Researcher: The target is the KEOPS complex Pcc1-like subunit from Methanomicrobiales.

Target sequence: MSLISGKITTYHRNAECVAKAIASDNLKSMQTNSKGNTVITEIKGNKLRSIIASVDDYLMNLSISEDVCSYISEK

Starting antibody Fv: VH: EVQLVESGGGLVQPGGSLRLSCAASGFTFSKYFMHWVRQATGKGLEWVSGIAPNAFDLYPDSVKGRFTISRENAKNSLYLQMNSLRAGDTAVYYCARDLNNYGEYYFVMDVWGQGTTVTVSS VL: DIQMTQSPSTLSASVGDRVTITCRASQSVDDYVAWYQQKPGKAPKLLIYKASTLQSGVPSRFSGSGSGTEFTLTISSLQPDDFATYYCKQNYYGITFGQGTKVEIK

Modeller: All structures and binding outcomes here are predictions, with no measured affinities behind them.

Researcher: Numbering each chain sequentially, what happens with leucine in place of Gly94 in light CDR-L3?

Modeller: Predicted affinity falls. The glycine only grazes target Ile4, Asn46 and Leu48, and with leucine the antibody can no longer be placed reliably on the target. A greasy side chain might seem suited to those hydrophobic neighbours, but the space is probably too tight for one this large. The starting design remains the running best.

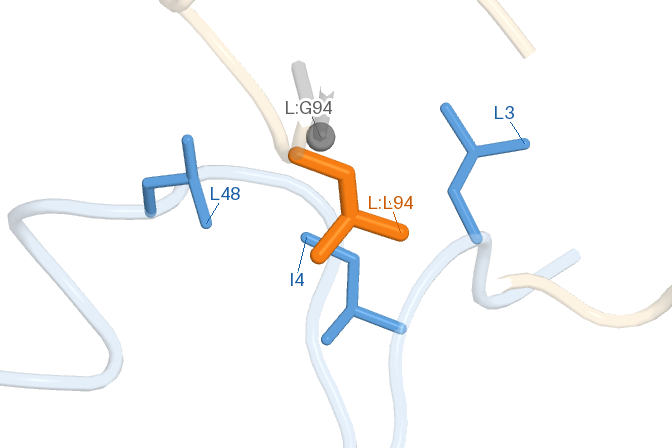
Leucine in place of light Gly94, laid onto the earlier pose near target Leu3, Ile4 and Leu48, with the old side chain gray, the new one orange and target residues blue. In every panel, a dashed line is a polar contact in that particular model; the discussion ignores those that don't recur across predictions.

Researcher: And serine in place of light Gly94?

Modeller: Predicted affinity rises. Serine rests against target Ile4, on a strand that the glycine hardly reached. Taken with the leucine result, this suggests a small gap that a short side chain can fill without crowding. Serine also restricts the backbone more than glycine, which may steady the loop. This mutant becomes the running best.

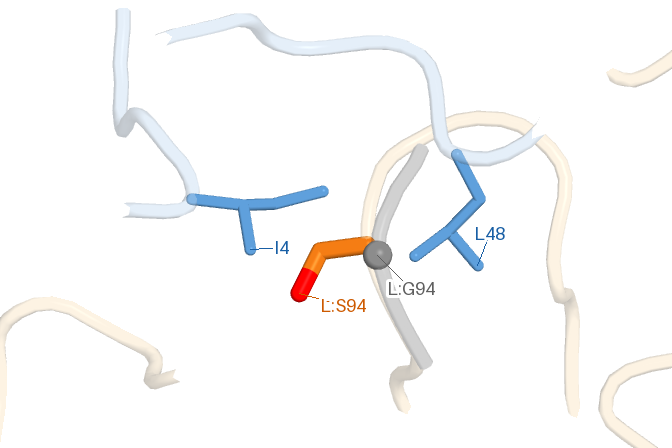
Serine in place of light Gly94, with target Ile4 and Leu48.

Researcher: What about leucine in place of Phe56 in heavy CDR-H2?

Modeller: That mutant is a better predicted binder. Phenylalanine lies across target Gly6, Lys7, Ile8, Ile43, Ile51, Ile52 and Val55, a mostly hydrophobic patch where strand meets helix. Leucine keeps only Gly6, Ile8 and Val55, and heavy Asp57 loses a hydrogen bond to the backbone of target Lys7.

The contacts alone don't explain the gain. Perhaps the smaller side chain settles more comfortably while staying hydrophobic. Heavy Leu56 joins light Ser94 in the running best.

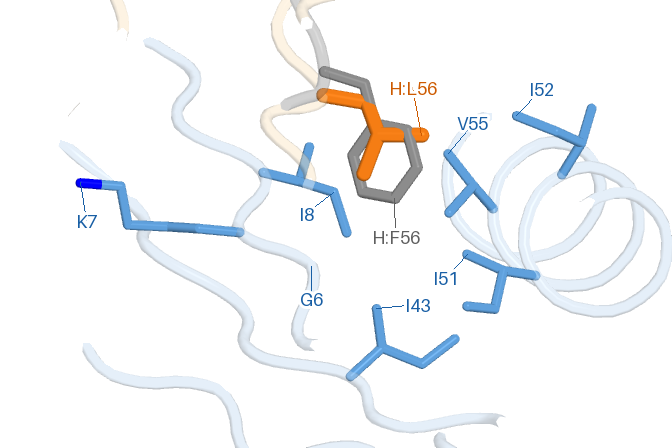
Leucine in place of heavy Phe56, with target Gly6, Lys7, Ile8, Ile43, Ile51, Ile52 and Val55.

Researcher: How does lysine in place of Tyr105 in heavy CDR-H3 fare?

Modeller: Predicted affinity is about the same. The tyrosine brushes target Arg49 and Ile52, and lysine brushes only Arg49. Elsewhere, heavy Phe33 meets target Ile52, and heavy Asp61 gains side-chain contact and a backbone hydrogen bond with target Leu3, all without net benefit. A positive charge near arginine could be costly, but the contact is probably too slight to matter. Tyr105 stays.

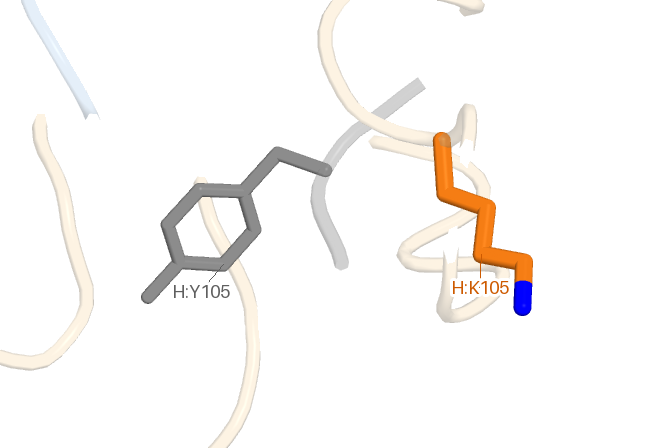
Lysine in place of heavy Tyr105, with the old binder laid onto the new pose and no target residue close enough to draw.

Researcher: Does valine in place of Gln27 in light CDR-L1 change anything?

Modeller: The calculation hardly separates it from the running best. Both side chains just skim Met1 at the target's N terminus. This looks like the rim of the interface, where trading a polar group for a hydrophobic one buries too little to count. Gln27 is retained.

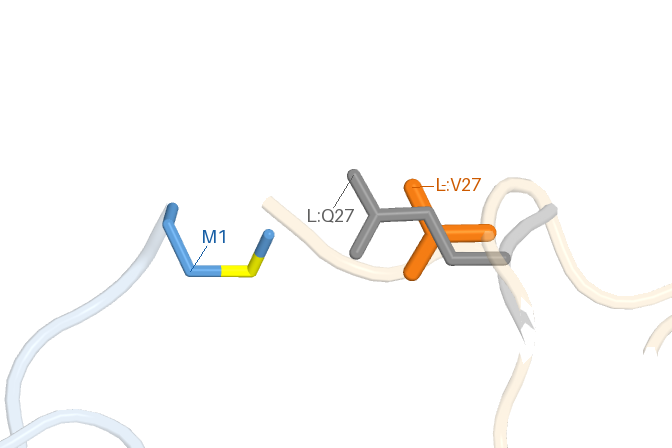
Valine in place of light Gln27, with target Met1.

Researcher: What does arginine in place of Tyr93 in light CDR-L3 do?

Modeller: Predicted affinity decreases sharply. The tyrosine lies against target Met1, Asn46 and Lys47, whereas the arginine mutant has no dependable binding arrangement. An aromatic ring offers a broad surface for the hydrocarbon part of a lysine. Arginine removes that ring and would bring a positive charge near target Lys47, so lost packing and repulsion may both contribute. The running best keeps Tyr93.

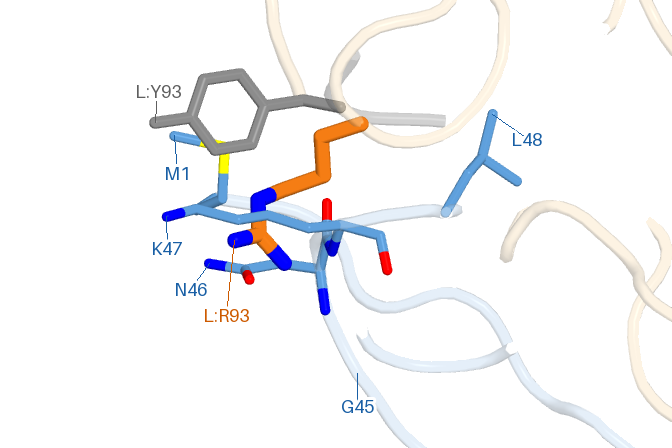
Arginine in place of light Tyr93, laid onto the earlier pose near target Met1, Gly45, Asn46, Lys47 and Leu48.

Researcher: And histidine in place of Leu56 on the heavy chain?

Modeller: It is strongly disfavored by the calculation. Leucine nestles against target Gly6, Ile8 and Val55, but with histidine the position of the antibody becomes uncertain. Size alone is an unlikely cause, since the larger phenylalanine is accommodated here. More plausibly, histidine's polar nitrogens would be buried in a greasy patch without hydrogen-bond partners. Leu56 stays.

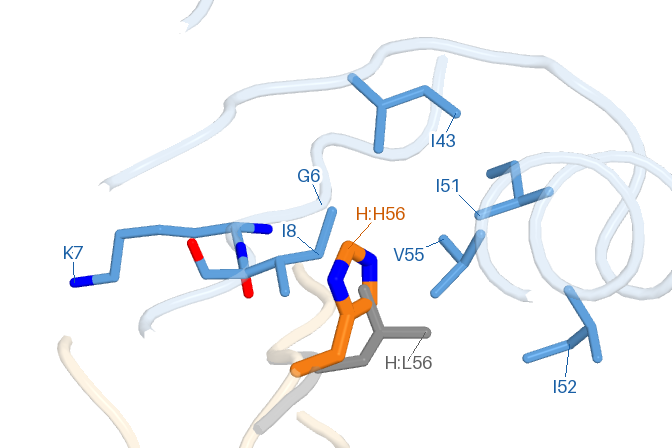
Histidine in place of heavy Leu56, laid onto the earlier pose near target Gly6, Lys7, Ile8, Ile43, Ile51, Ile52 and Val55.

Researcher: What comes of alanine in place of Leu58 in heavy CDR-H2?

Modeller: This is a much poorer predicted binder. The leucine presses against target Ile4, the residue that light Ser94 also touches, and the alanine mutant yields no trustworthy complex. A methyl group probably cannot span the same distance, leaving a hollow where hydrophobic surfaces had met. Leu58 remains in the running best.

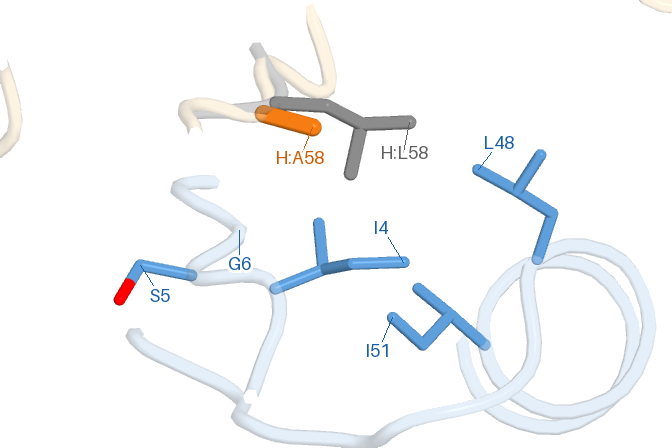
Alanine in place of heavy Leu58, laid onto the earlier pose near target Ile4, Ser5, Gly6, Leu48 and Ile51.

Researcher: How about serine in place of Asn54 in heavy CDR-H2?

Modeller: The prediction is essentially level. Asparagine and serine each make only glancing contact with Leu59 on the target's helix. Both are small and polar, and neither offers much to a leucine, which may be why they are interchangeable. The mutation is not carried forward.

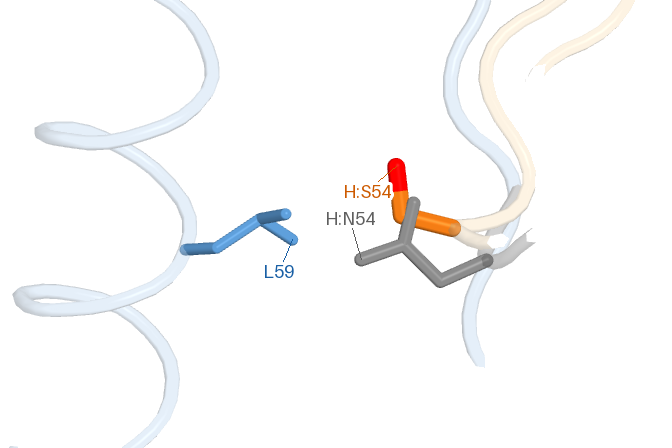
Serine in place of heavy Asn54, with target Leu59.

Researcher: What is the result with glutamate in place of Asp57 in heavy CDR-H2?

Modeller: Predicted affinity increases. Aspartate makes a backbone-to-backbone hydrogen bond with target Lys7. Glutamate preserves it and also lies along that lysine. In addition, heavy Leu56 now contacts target Lys7, and light Tyr92 gains a hydrogen bond to target Lys47.

The extra methylene likely provides the reach for closer packing. A negative charge suits a lysine neighbour, but aspartate has that too, and no salt bridge appears. The running best now carries heavy Glu57 alongside heavy Leu56 and light Ser94.

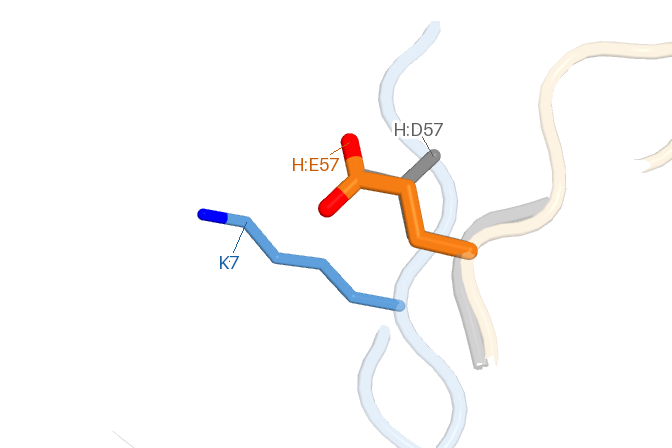
Glutamate in place of heavy Asp57, with target Lys7.

Researcher: And tryptophan in place of Leu58 on the heavy chain?

Modeller: It comes out far behind in the prediction. Leucine's contact with target Ile4 gives way to a complex that cannot be modelled with confidence. Tryptophan is amply hydrophobic, but its rigid double ring is probably too bulky. Since alanine is also heavily disfavored, the site appears to need a side chain of about leucine's size. Leu58 is kept.

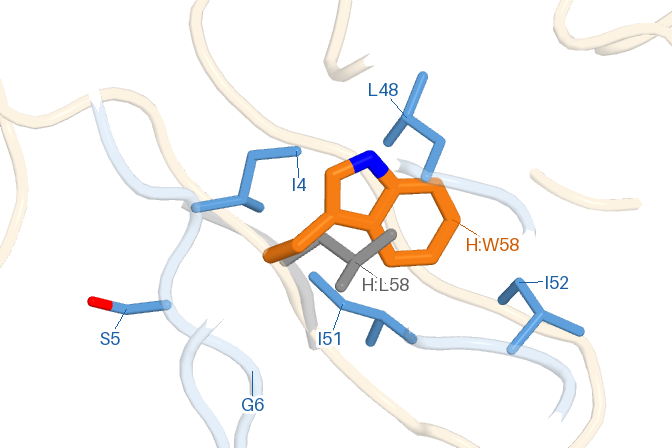
Tryptophan in place of heavy Leu58, laid onto the earlier pose near target Ile4, Ser5, Gly6, Leu48, Ile51 and Ile52.

Researcher: What happens with serine in place of Tyr59 in heavy CDR-H2?

Modeller: Predicted affinity barely moves. Tyrosine bonds to target Ser5 backbone to backbone, and serine does the same. Heavy Asp61 picks up contact and a backbone hydrogen bond with target Leu3, plus a hydrogen bond to Ser5, while heavy Glu57 loses its packing against target Lys7. Those shifts may offset each other, and the ring itself seems dispensable. The running best is unchanged.

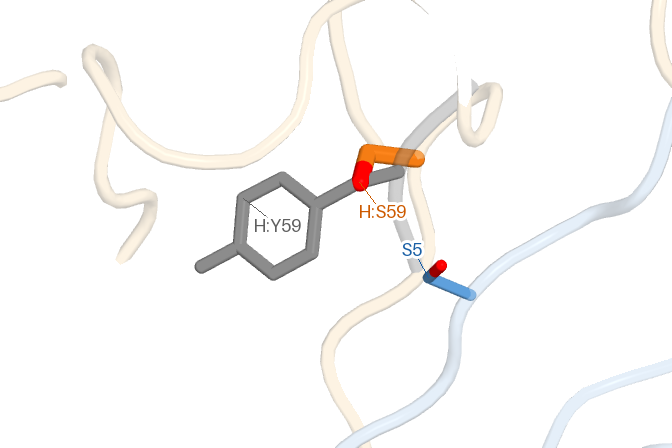
Serine in place of heavy Tyr59, with target Ser5.

Researcher: And phenylalanine in place of heavy Tyr59?

Modeller: The calculation rates it about equal to the running best. The backbone hydrogen bond to target Ser5 survives, and heavy Asp61 gains contact with target Leu3. With tyrosine, serine and phenylalanine all faring alike, this position seems to work through its main chain. Tyr59 stays.

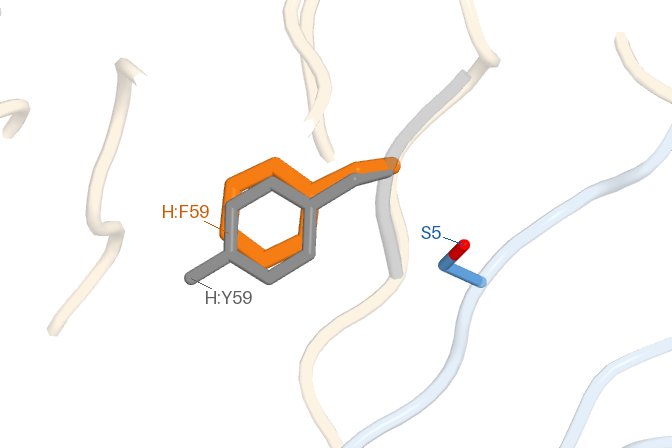
Phenylalanine in place of heavy Tyr59, with target Ser5.

Researcher: What about proline in place of Phe107 in heavy CDR-H3?

Modeller: It comes out roughly even in the prediction. Phenylalanine covers Leu48, Arg49 and Ile52 on the target's helix, while proline reaches only Leu48. Heavy Tyr106 and light Asn91 also lose their backbone hydrogen bonds to target Arg49.

In exchange, heavy Leu56 meets target Ile52, heavy Leu58 meets target Leu48, and heavy Asp61 bonds to the backbone of target Leu3. The interface seems to compensate by leaning more on CDR-H2. Phe107 is retained.

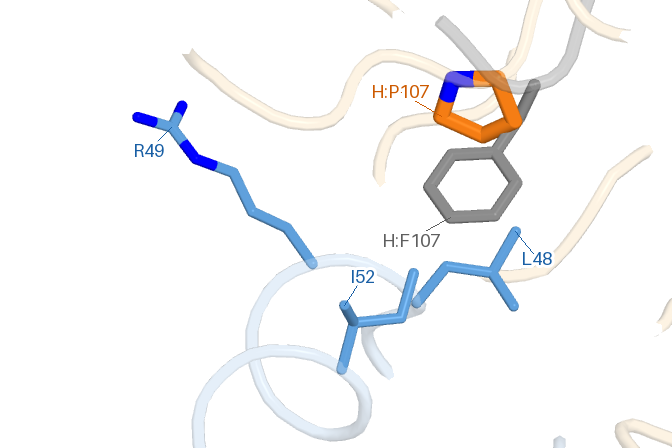
Proline in place of heavy Phe107, with target Leu48, Arg49 and Ile52.

Researcher: How does glutamate in place of Tyr32 in light CDR-L1 turn out?

Modeller: Predicted affinity shows no clear change. Tyrosine lies against target Arg49, and glutamate forms a salt bridge with it instead. However, heavy Tyr106 and light Asn91 lose their backbone hydrogen bonds to that arginine, and the positive light Lys50 ends up close to it. The new charge pair apparently only repays what is given up, so Tyr32 stays.

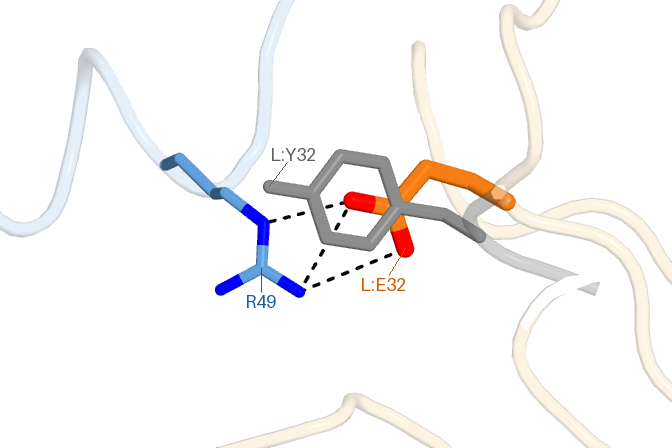
Glutamate in place of light Tyr32, with target Arg49.

Researcher: Which design is best overall?

Modeller: The one with serine in place of light Gly94, leucine in place of heavy Phe56 and glutamate in place of heavy Asp57. It is a far better predicted binder than the starting antibody, and its interface is modelled with confidence.

Final sequence: VH: EVQLVESGGGLVQPGGSLRLSCAASGFTFSKYFMHWVRQATGKGLEWVSGIAPNALELYPDSVKGRFTISRENAKNSLYLQMNSLRAGDTAVYYCARDLNNYGEYYFVMDVWGQGTTVTVSS VL: DIQMTQSPSTLSASVGDRVTITCRASQSVDDYVAWYQQKPGKAPKLLIYKASTLQSGVPSRFSGSGSGTEFTLTISSLQPDDFATYYCKQNYYSITFGQGTKVEIK

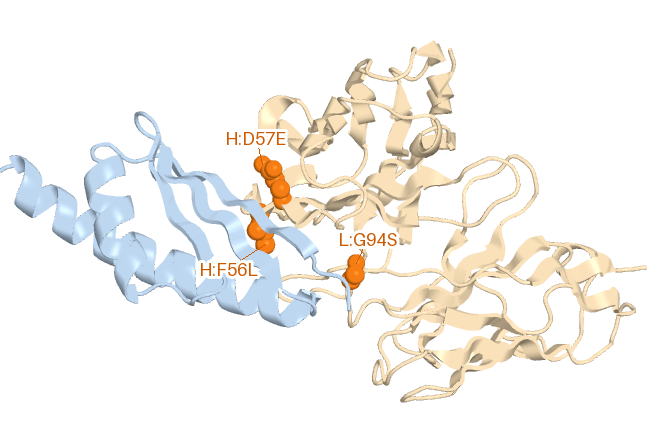
The whole final complex, with the target pale blue, the binder pale orange and side chains that differ from the start as orange spheres.

Researcher: So what does this target want from a binder?

Modeller: The predictions favor heavy CDR-H2 running along the target's strand from Ile4 to Ile8, with backbone hydrogen bonds from heavy 57 and 59. They prefer leucine at heavy 56 against target Ile8 and Val55, leucine at heavy 58 against target Ile4, and glutamate at heavy 57 along target Lys7. On the light chain, they favor a small serine at 94 and tyrosine at 93 beside target Lys47.

Heavy CDR-H3, light Tyr32 and light Asn91 engage target Arg49, but the mutations tried there make little predicted difference, as do those at heavy 54, heavy 59 and light 27. The calculations argue against polar histidine at heavy 56, a much smaller or larger residue at heavy 58, positive arginine at light 93 and leucine's bulk at light 94.